Mutating a minibinder against a Planctomycetota phosphatidylinositol kinase

The target is a phosphatidylinositol kinase from a Planctomycetota bacterium, or possibly one domain of it.

Target sequence: MRRGRVLRRDREAGILEETTMGFRFTYTDDYLRDPTMPAISLTLPKRPGPYLATKLFPCFIALLAEGALAEIQCRTLRLDERDYFGRVLATCGGDVIGSLRVEALP

Starting binder sequence: SEELKIRIIEAEEIETILKSYYRYFKARAKSNPKAAEYARVLKDFIEDLDDELFELEVELDNQ

Co-folded model of the target and the binder:
Amino acid sequence: MRRGRVLRRDREAGILEETTMGFRFTYTDDYLRDPTMPAISLTLPKRPGPYLATKLFPCFIALLAEGALAEIQCRTLRLDERDYFGRVLATCGGDVIGSLRVEALP
Amino acid sequence: SEELKIRIIEAEEIETILKSYYRYFKARAKSNPKAAEYARVLKDFIEDLDDELFELEVELDNQ
């Protein structure tokens, strides 16, 4: 199953995983204990234990390119445009600015 | 704290739009000096906006 490391300002916030039933996001204990770091999304407050969803959490979909750039990226990288998680893992780990980054894990 | 949530949502929407333009110009920056200039300016703006967004997010968490 595919996985990514989620970072906020280069600080590891948690692990995002594909599951048989959808997706799972779990904050690390270190991130939860750090009062200087915020939740990664309004819909994912800092708490222990996993968040479970049947569809990829919207805050990660928001990281994706749209329109013509999305078409070019997907063609160039041989990605399925409808595989949002695959696109996040392939395009949101490096040279990405702003609040969140997702590094693919083996 | 509905006001903070609204401000966060608005800032996130603006940041998302700016990132789309940044990606467009960044992709062309190696061969086009004007595209490189636009990408740099957008990056600075996005970073400033992200600083504000971070502060709002921390404020919301402390409520």

All structures and binding outcomes described here come from computation, not experiment.

The first variant carries E57Q in the binder's second helix, and predicted affinity increases. E57 forms a salt bridge with target R8 and lies against target P38. Glutamine keeps the P38 contact and hydrogen bonds to R8 instead, which suggests that this position needs a polar partner for the arginine more than a charge. This variant becomes the current lead.

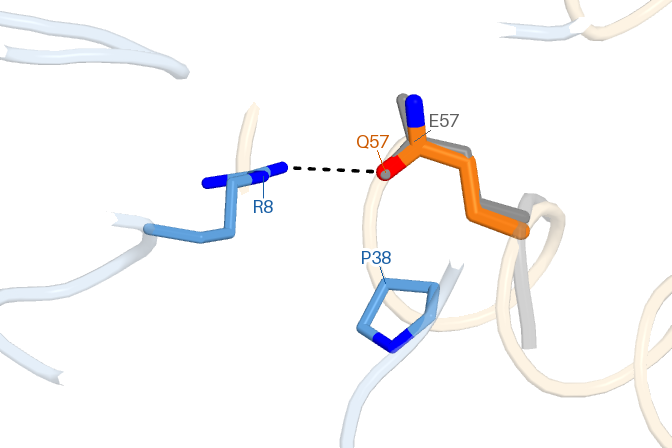
E57Q beside target R8 and P38, with the old side chain in gray, the new one in orange and target residues in blue. These views use one predicted model apiece and draw its polar contacts as dashes; the text goes by what most predictions agree on, which may be fewer bonds.

D50N, on the same helix, weakens the modelled interaction. D50 pairs with target R8 and R9 and touches G98, whereas asparagine only rests against G98 and S99. Losing the charge attraction is the likely cost in this pose, and D50 stays.

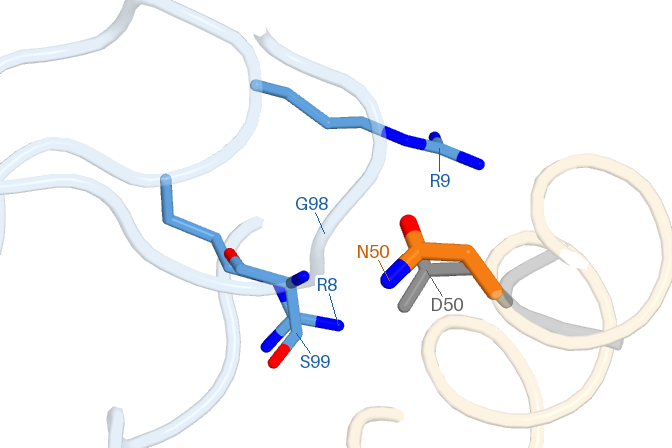
D50N with target R8, R9, G98 and S99.

With E15N/D61K, the binder is much less likely to bind, by the model, and no reliable pose emerges. In the current lead, E15 on the first helix only grazes target G98 and S99, while D61 on the second touches P38 and hydrogen bonds to the backbone of A39. Lysine could disrupt that bond, but the two mutations cannot be judged separately. Neither is kept.

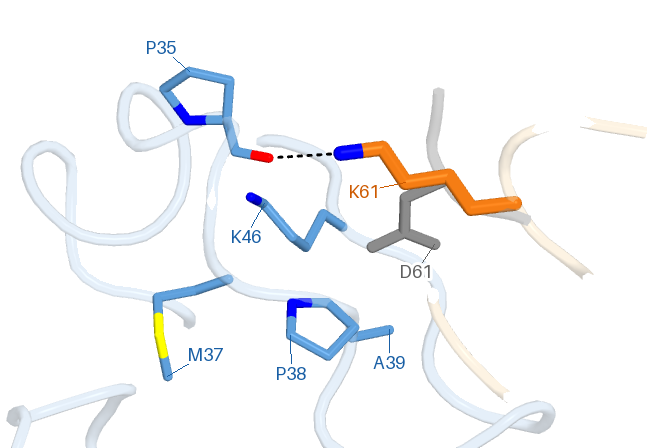
D61K with target P35, M37, P38, A39 and K46.

R23W/K43R changes one residue on each helix, and predicted affinity rises sharply. R23 hydrogen bonds to the backbone of target L63 and L64 and touches L69. Tryptophan retains the L64 bond and spreads its broad ring over L64, A65, E66, L69 and I97. K43 simply leans on target I97, whereas arginine forms a salt bridge with D95 and a hydrogen bond to the V96 backbone.

Nearby, binder S20 gains a hydrogen bond to target E66, and binder K26 and A27 settle against target L69. These gains apparently outweigh the loss of the binder's D50 salt bridges and of its D61 contact with target P38. Both mutations enter the current lead and share the credit.

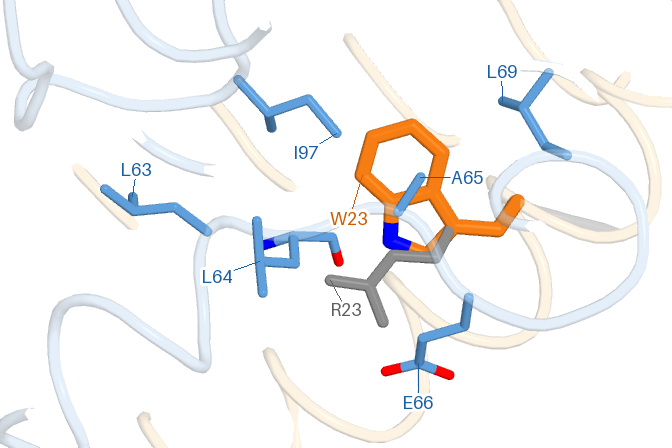
R23W with target L63 to E66, L69 and I97, the old binder laid onto the new pose.

I8A/F54H is expected to hurt badly, and the model cannot place the binder with confidence. I8, on the first helix, contacts target L42, and F54, on the second, lies across target R8, R9, M37 and P38. Alanine is smaller and histidine more polar, so either could undermine nonpolar packing. The pair is dropped.

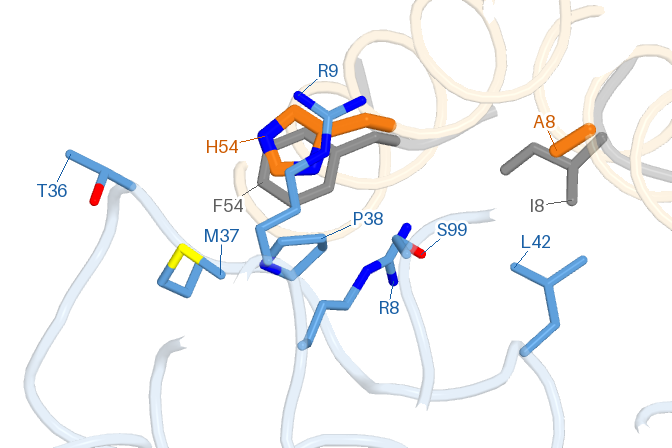
I8A/F54H with target R8, R9, T36 to P38, L42 and S99.

Predicted affinity decreases with E47D in the second helix. E47 hydrogen bonds to the backbone of target G98, but aspartate, with the same charge and one less methylene, makes no lasting contact. Binder W23 also loses its bond to target L64. The shorter side chain probably cannot reach, so E47 remains.

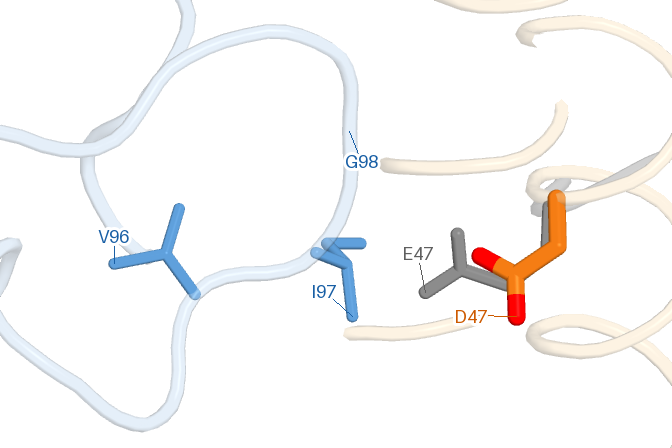
E47D with target V96, I97 and G98.

T16H, in the first helix, makes the modelled interaction far weaker. Threonine has no persistent target contact, while histidine hydrogen bonds to target E66 and the A62 backbone. However, binder S20 loses its bond to E66, and W23 loses both its bond and its packing with target L64. The ring seems to gain its contacts at the expense of more valuable ones, and T16 is retained.

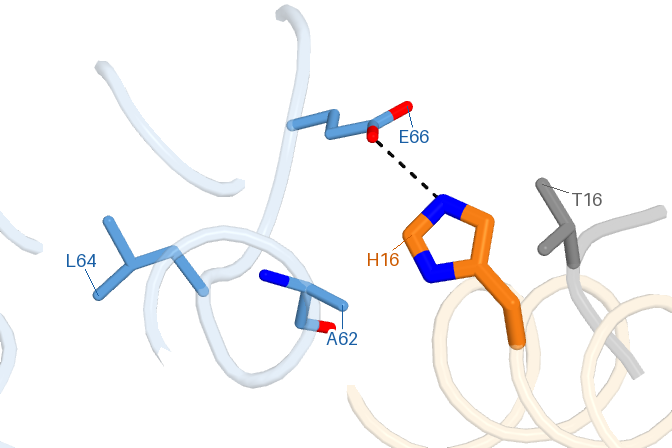
T16H with target A62, L64 and E66.

The E12D/D51N variant is less likely to bind, by the model. On the first helix, E12 brushes target L42, and aspartate makes no consistent contact. On the second, the salt bridge from D51 to target R9 becomes a neutral hydrogen bond. Binder W23 again loses its bond to target L64. The missing charge is a plausible cause, though it is not isolated, and the current lead stands.

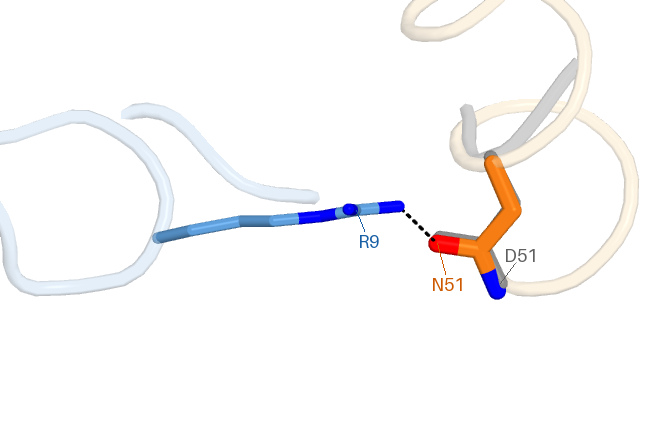
D51N with target R9.

E2M/E15I, both in the first helix, strengthens the modelled interaction. Neither position holds a steady target contact before or after, so the contacts do not explain the gain. Removing negative charge or altering the helix itself might contribute. Both mutations are carried into the current lead.

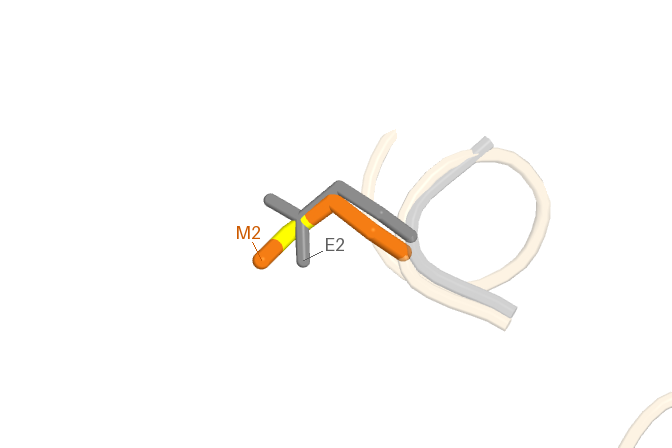
E2M, with no target residue close enough to be drawn.

D44R/E47Q, in the second helix, leaves predicted affinity about the same. Position 44 has no stable target contact with either charge. Q47 preserves the hydrogen bond to the backbone of target G98 and also packs against that residue, while binder R43 picks up contact with target I97. Glutamine matches glutamate in length, consistent with reach mattering at position 47. The pair is not adopted.

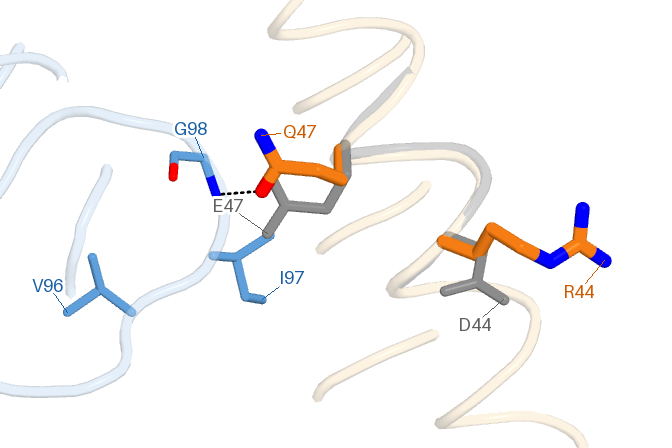
D44R/E47Q with target V96, I97 and G98.

I46F, also in the second helix, brings a large drop in predicted affinity. Both side chains contact target I97, but with phenylalanine the binder loses the hydrogen bonds from S20 to target E66 and from E47 to target G98. Binder D50 leaves G98 and regains a salt bridge with target R8, without rescuing the result. The ring may be too bulky for a close fit, so I46 stays.

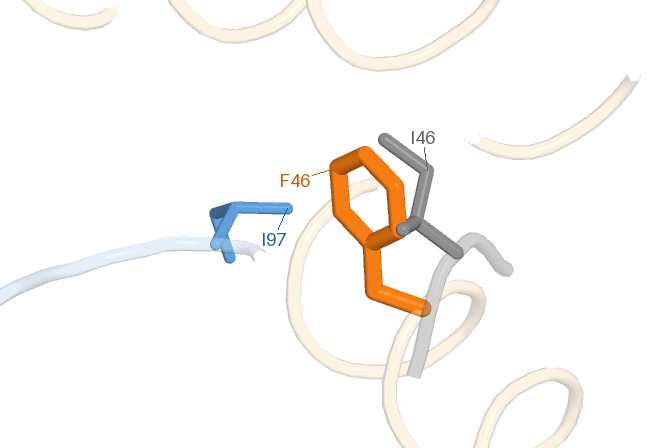
I46F with target I97.

W23L/F54E makes binding far less likely, by the model, and yields no dependable pose. It removes a key aromatic ring from each helix. Leucine offers less surface than tryptophan to the target's L64 to L69 stretch and has no side-chain hydrogen bond donor. Glutamate might seem suited to target R8 and R9, but it would also put a charge beside M37 and P38. Either mutation could be responsible, and both are discarded.

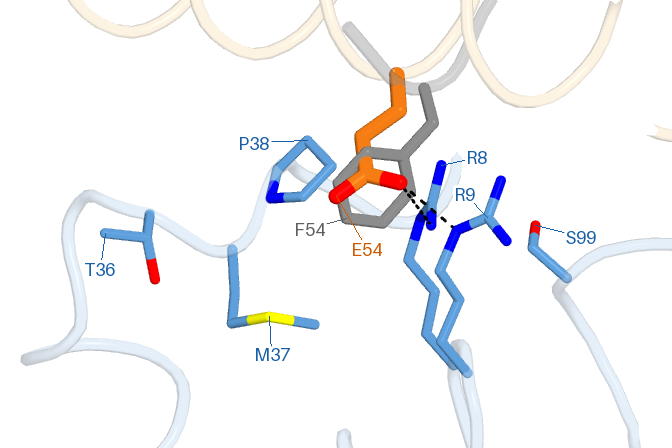
F54E with target R8, R9, T36 to P38 and S99.

The modelled interaction gets much weaker with I8L/A27T in the first helix. L8 still contacts target L42, but neighboring binder I9 no longer does. A27 fits against target A68 and L69, whereas the larger, branched threonine touches only A68. Binder W23 loses its packing with target L64, and binder R43 its bond to target V96. New contacts, including a salt bridge from binder E55 to target R9, do not compensate. The helix probably seats less well, and the variant is set aside.

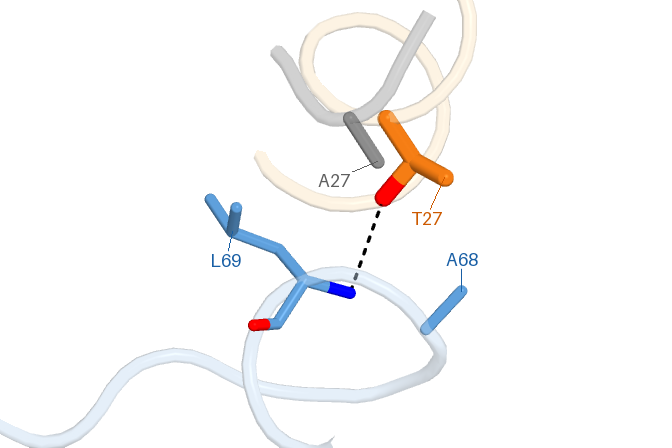
A27T with target A68 and L69.

D50P/V58A, in the second helix, is expected to hurt severely, and its pose is uncertain. In the current lead, D50 touches target G98 and hydrogen bonds to S99, while V58 rests on target P38. Proline cannot supply those bonds and tends to kink a helix, and alanine offers less packing surface. Their separate effects are unknown, and neither is retained.

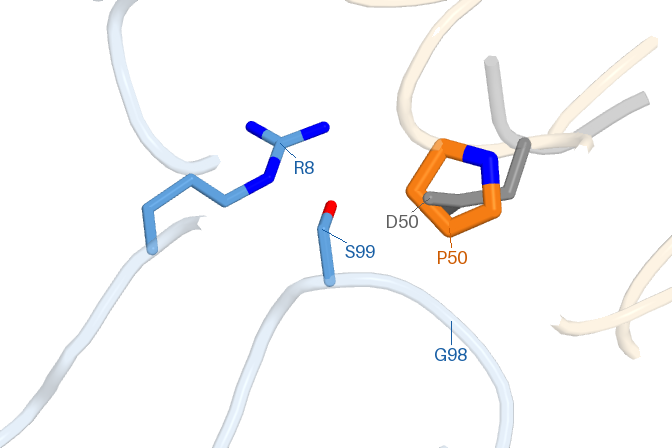
D50P with target R8, G98 and S99, the variant laid onto the earlier design's pose.

Y22I/R43H lowers predicted affinity. Y22, on the first helix, lies against target I97, and R43, on the second, binds target D95 and the V96 backbone. Both replacements merely pack against V96, and the pose shifts. Despite some new contacts, binder I8, K19 and S20 lose their links to target L42, A62 and E66, respectively. The shorter side chains appear to hold this loop less well, and the current lead is unchanged.

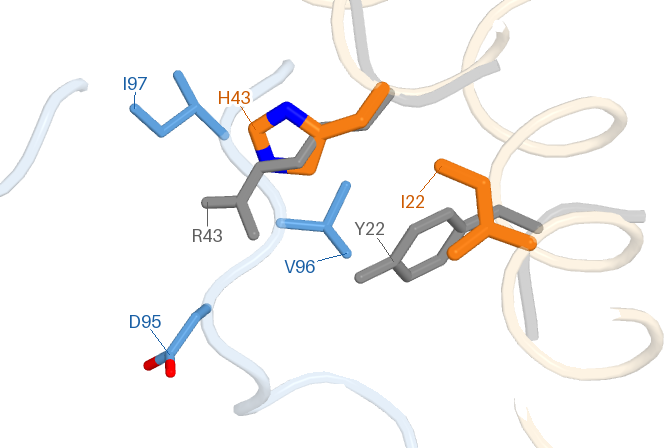
Y22I/R43H with target D95, V96 and I97, the old binder laid onto the new pose.

With S20R in the first helix, the modelled interaction is essentially unchanged. The serine's hydrogen bond to target E66 becomes a salt bridge, but binder K19 loses its bond to the backbone of target A62. The two effects may cancel, and S20 stays.

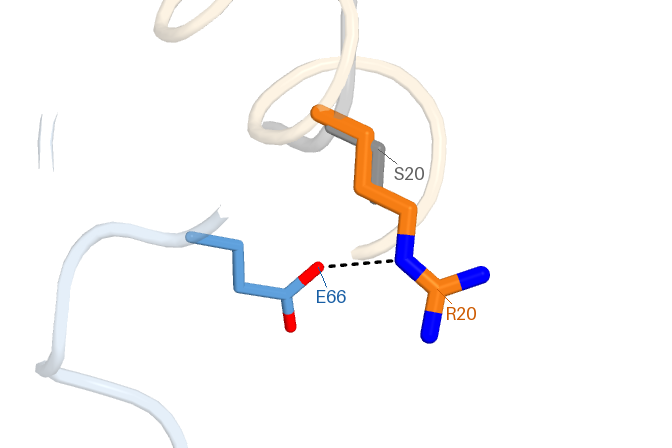
S20R with target E66.

E47Q alone has no clear effect on predicted affinity. Glutamine again keeps the bond to the backbone of target G98 and adds packing there, although binder R43 loses its salt bridge with target D95. Taken with E47D, this suggests that length matters more than charge at this second-helix position. The mutation is not carried forward.

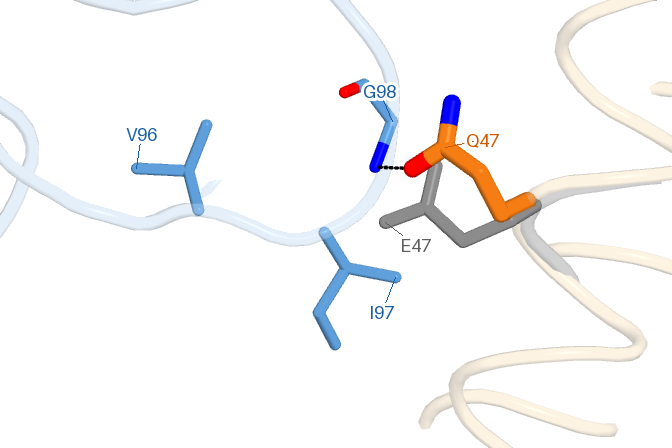
E47Q with target V96, I97 and G98.

The best design overall carries E2M/E15I/R23W/K43R/E57Q. Its modelled interface is confident, and its predicted affinity is far higher than that of the starting binder.

Final binder sequence: SMELKIRIIEAEEIITILKSYYWYFKARAKSNPKAAEYARVLRDFIEDLDDELFELQVELDNQ

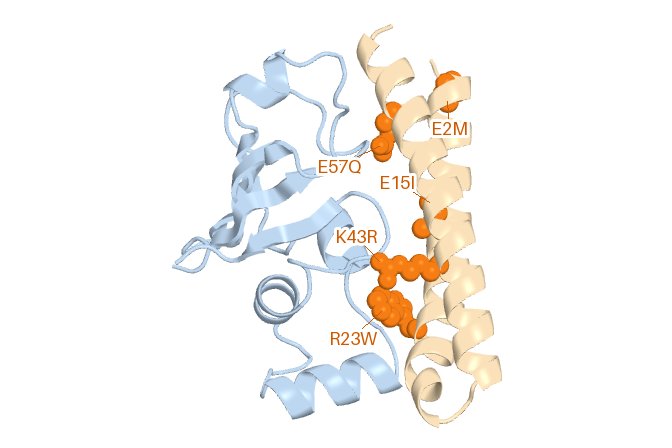
The final complex, with the target in pale blue, the binder in pale orange and side chains that differ from the start as orange spheres.

For this target, the predictions favor broad packing supported by polar side chains of the right reach. On the binder's first helix, they favor tryptophan at 23 against target L64 to L69, a small residue at 27, tyrosine at 22 beside target I97, a hydrogen bond donor at 20 for target E66, and isoleucines at 8 and 9 against target L42. On the second, they favor arginine at 43 for target D95 and V96, isoleucine at 46 against target I97, and glutamate or glutamine at 47 for target G98. Farther along, aspartates at 50 and 51 suit target S99 and R9, glutamine at 57 suits target R8, and phenylalanine at 54 and valine at 58 cover target P38. Several of these preferences rest on paired mutations and remain tentative.

The predictions disfavor rings at binder positions 16 and 46, shortening 47 and neutralizing 50. Less certainly, they disfavor stripping the aromatic rings from 23 and 54, proline at 50 and lysine at 61. An added contact is not expected to help if it displaces those that already hold the helices against the target.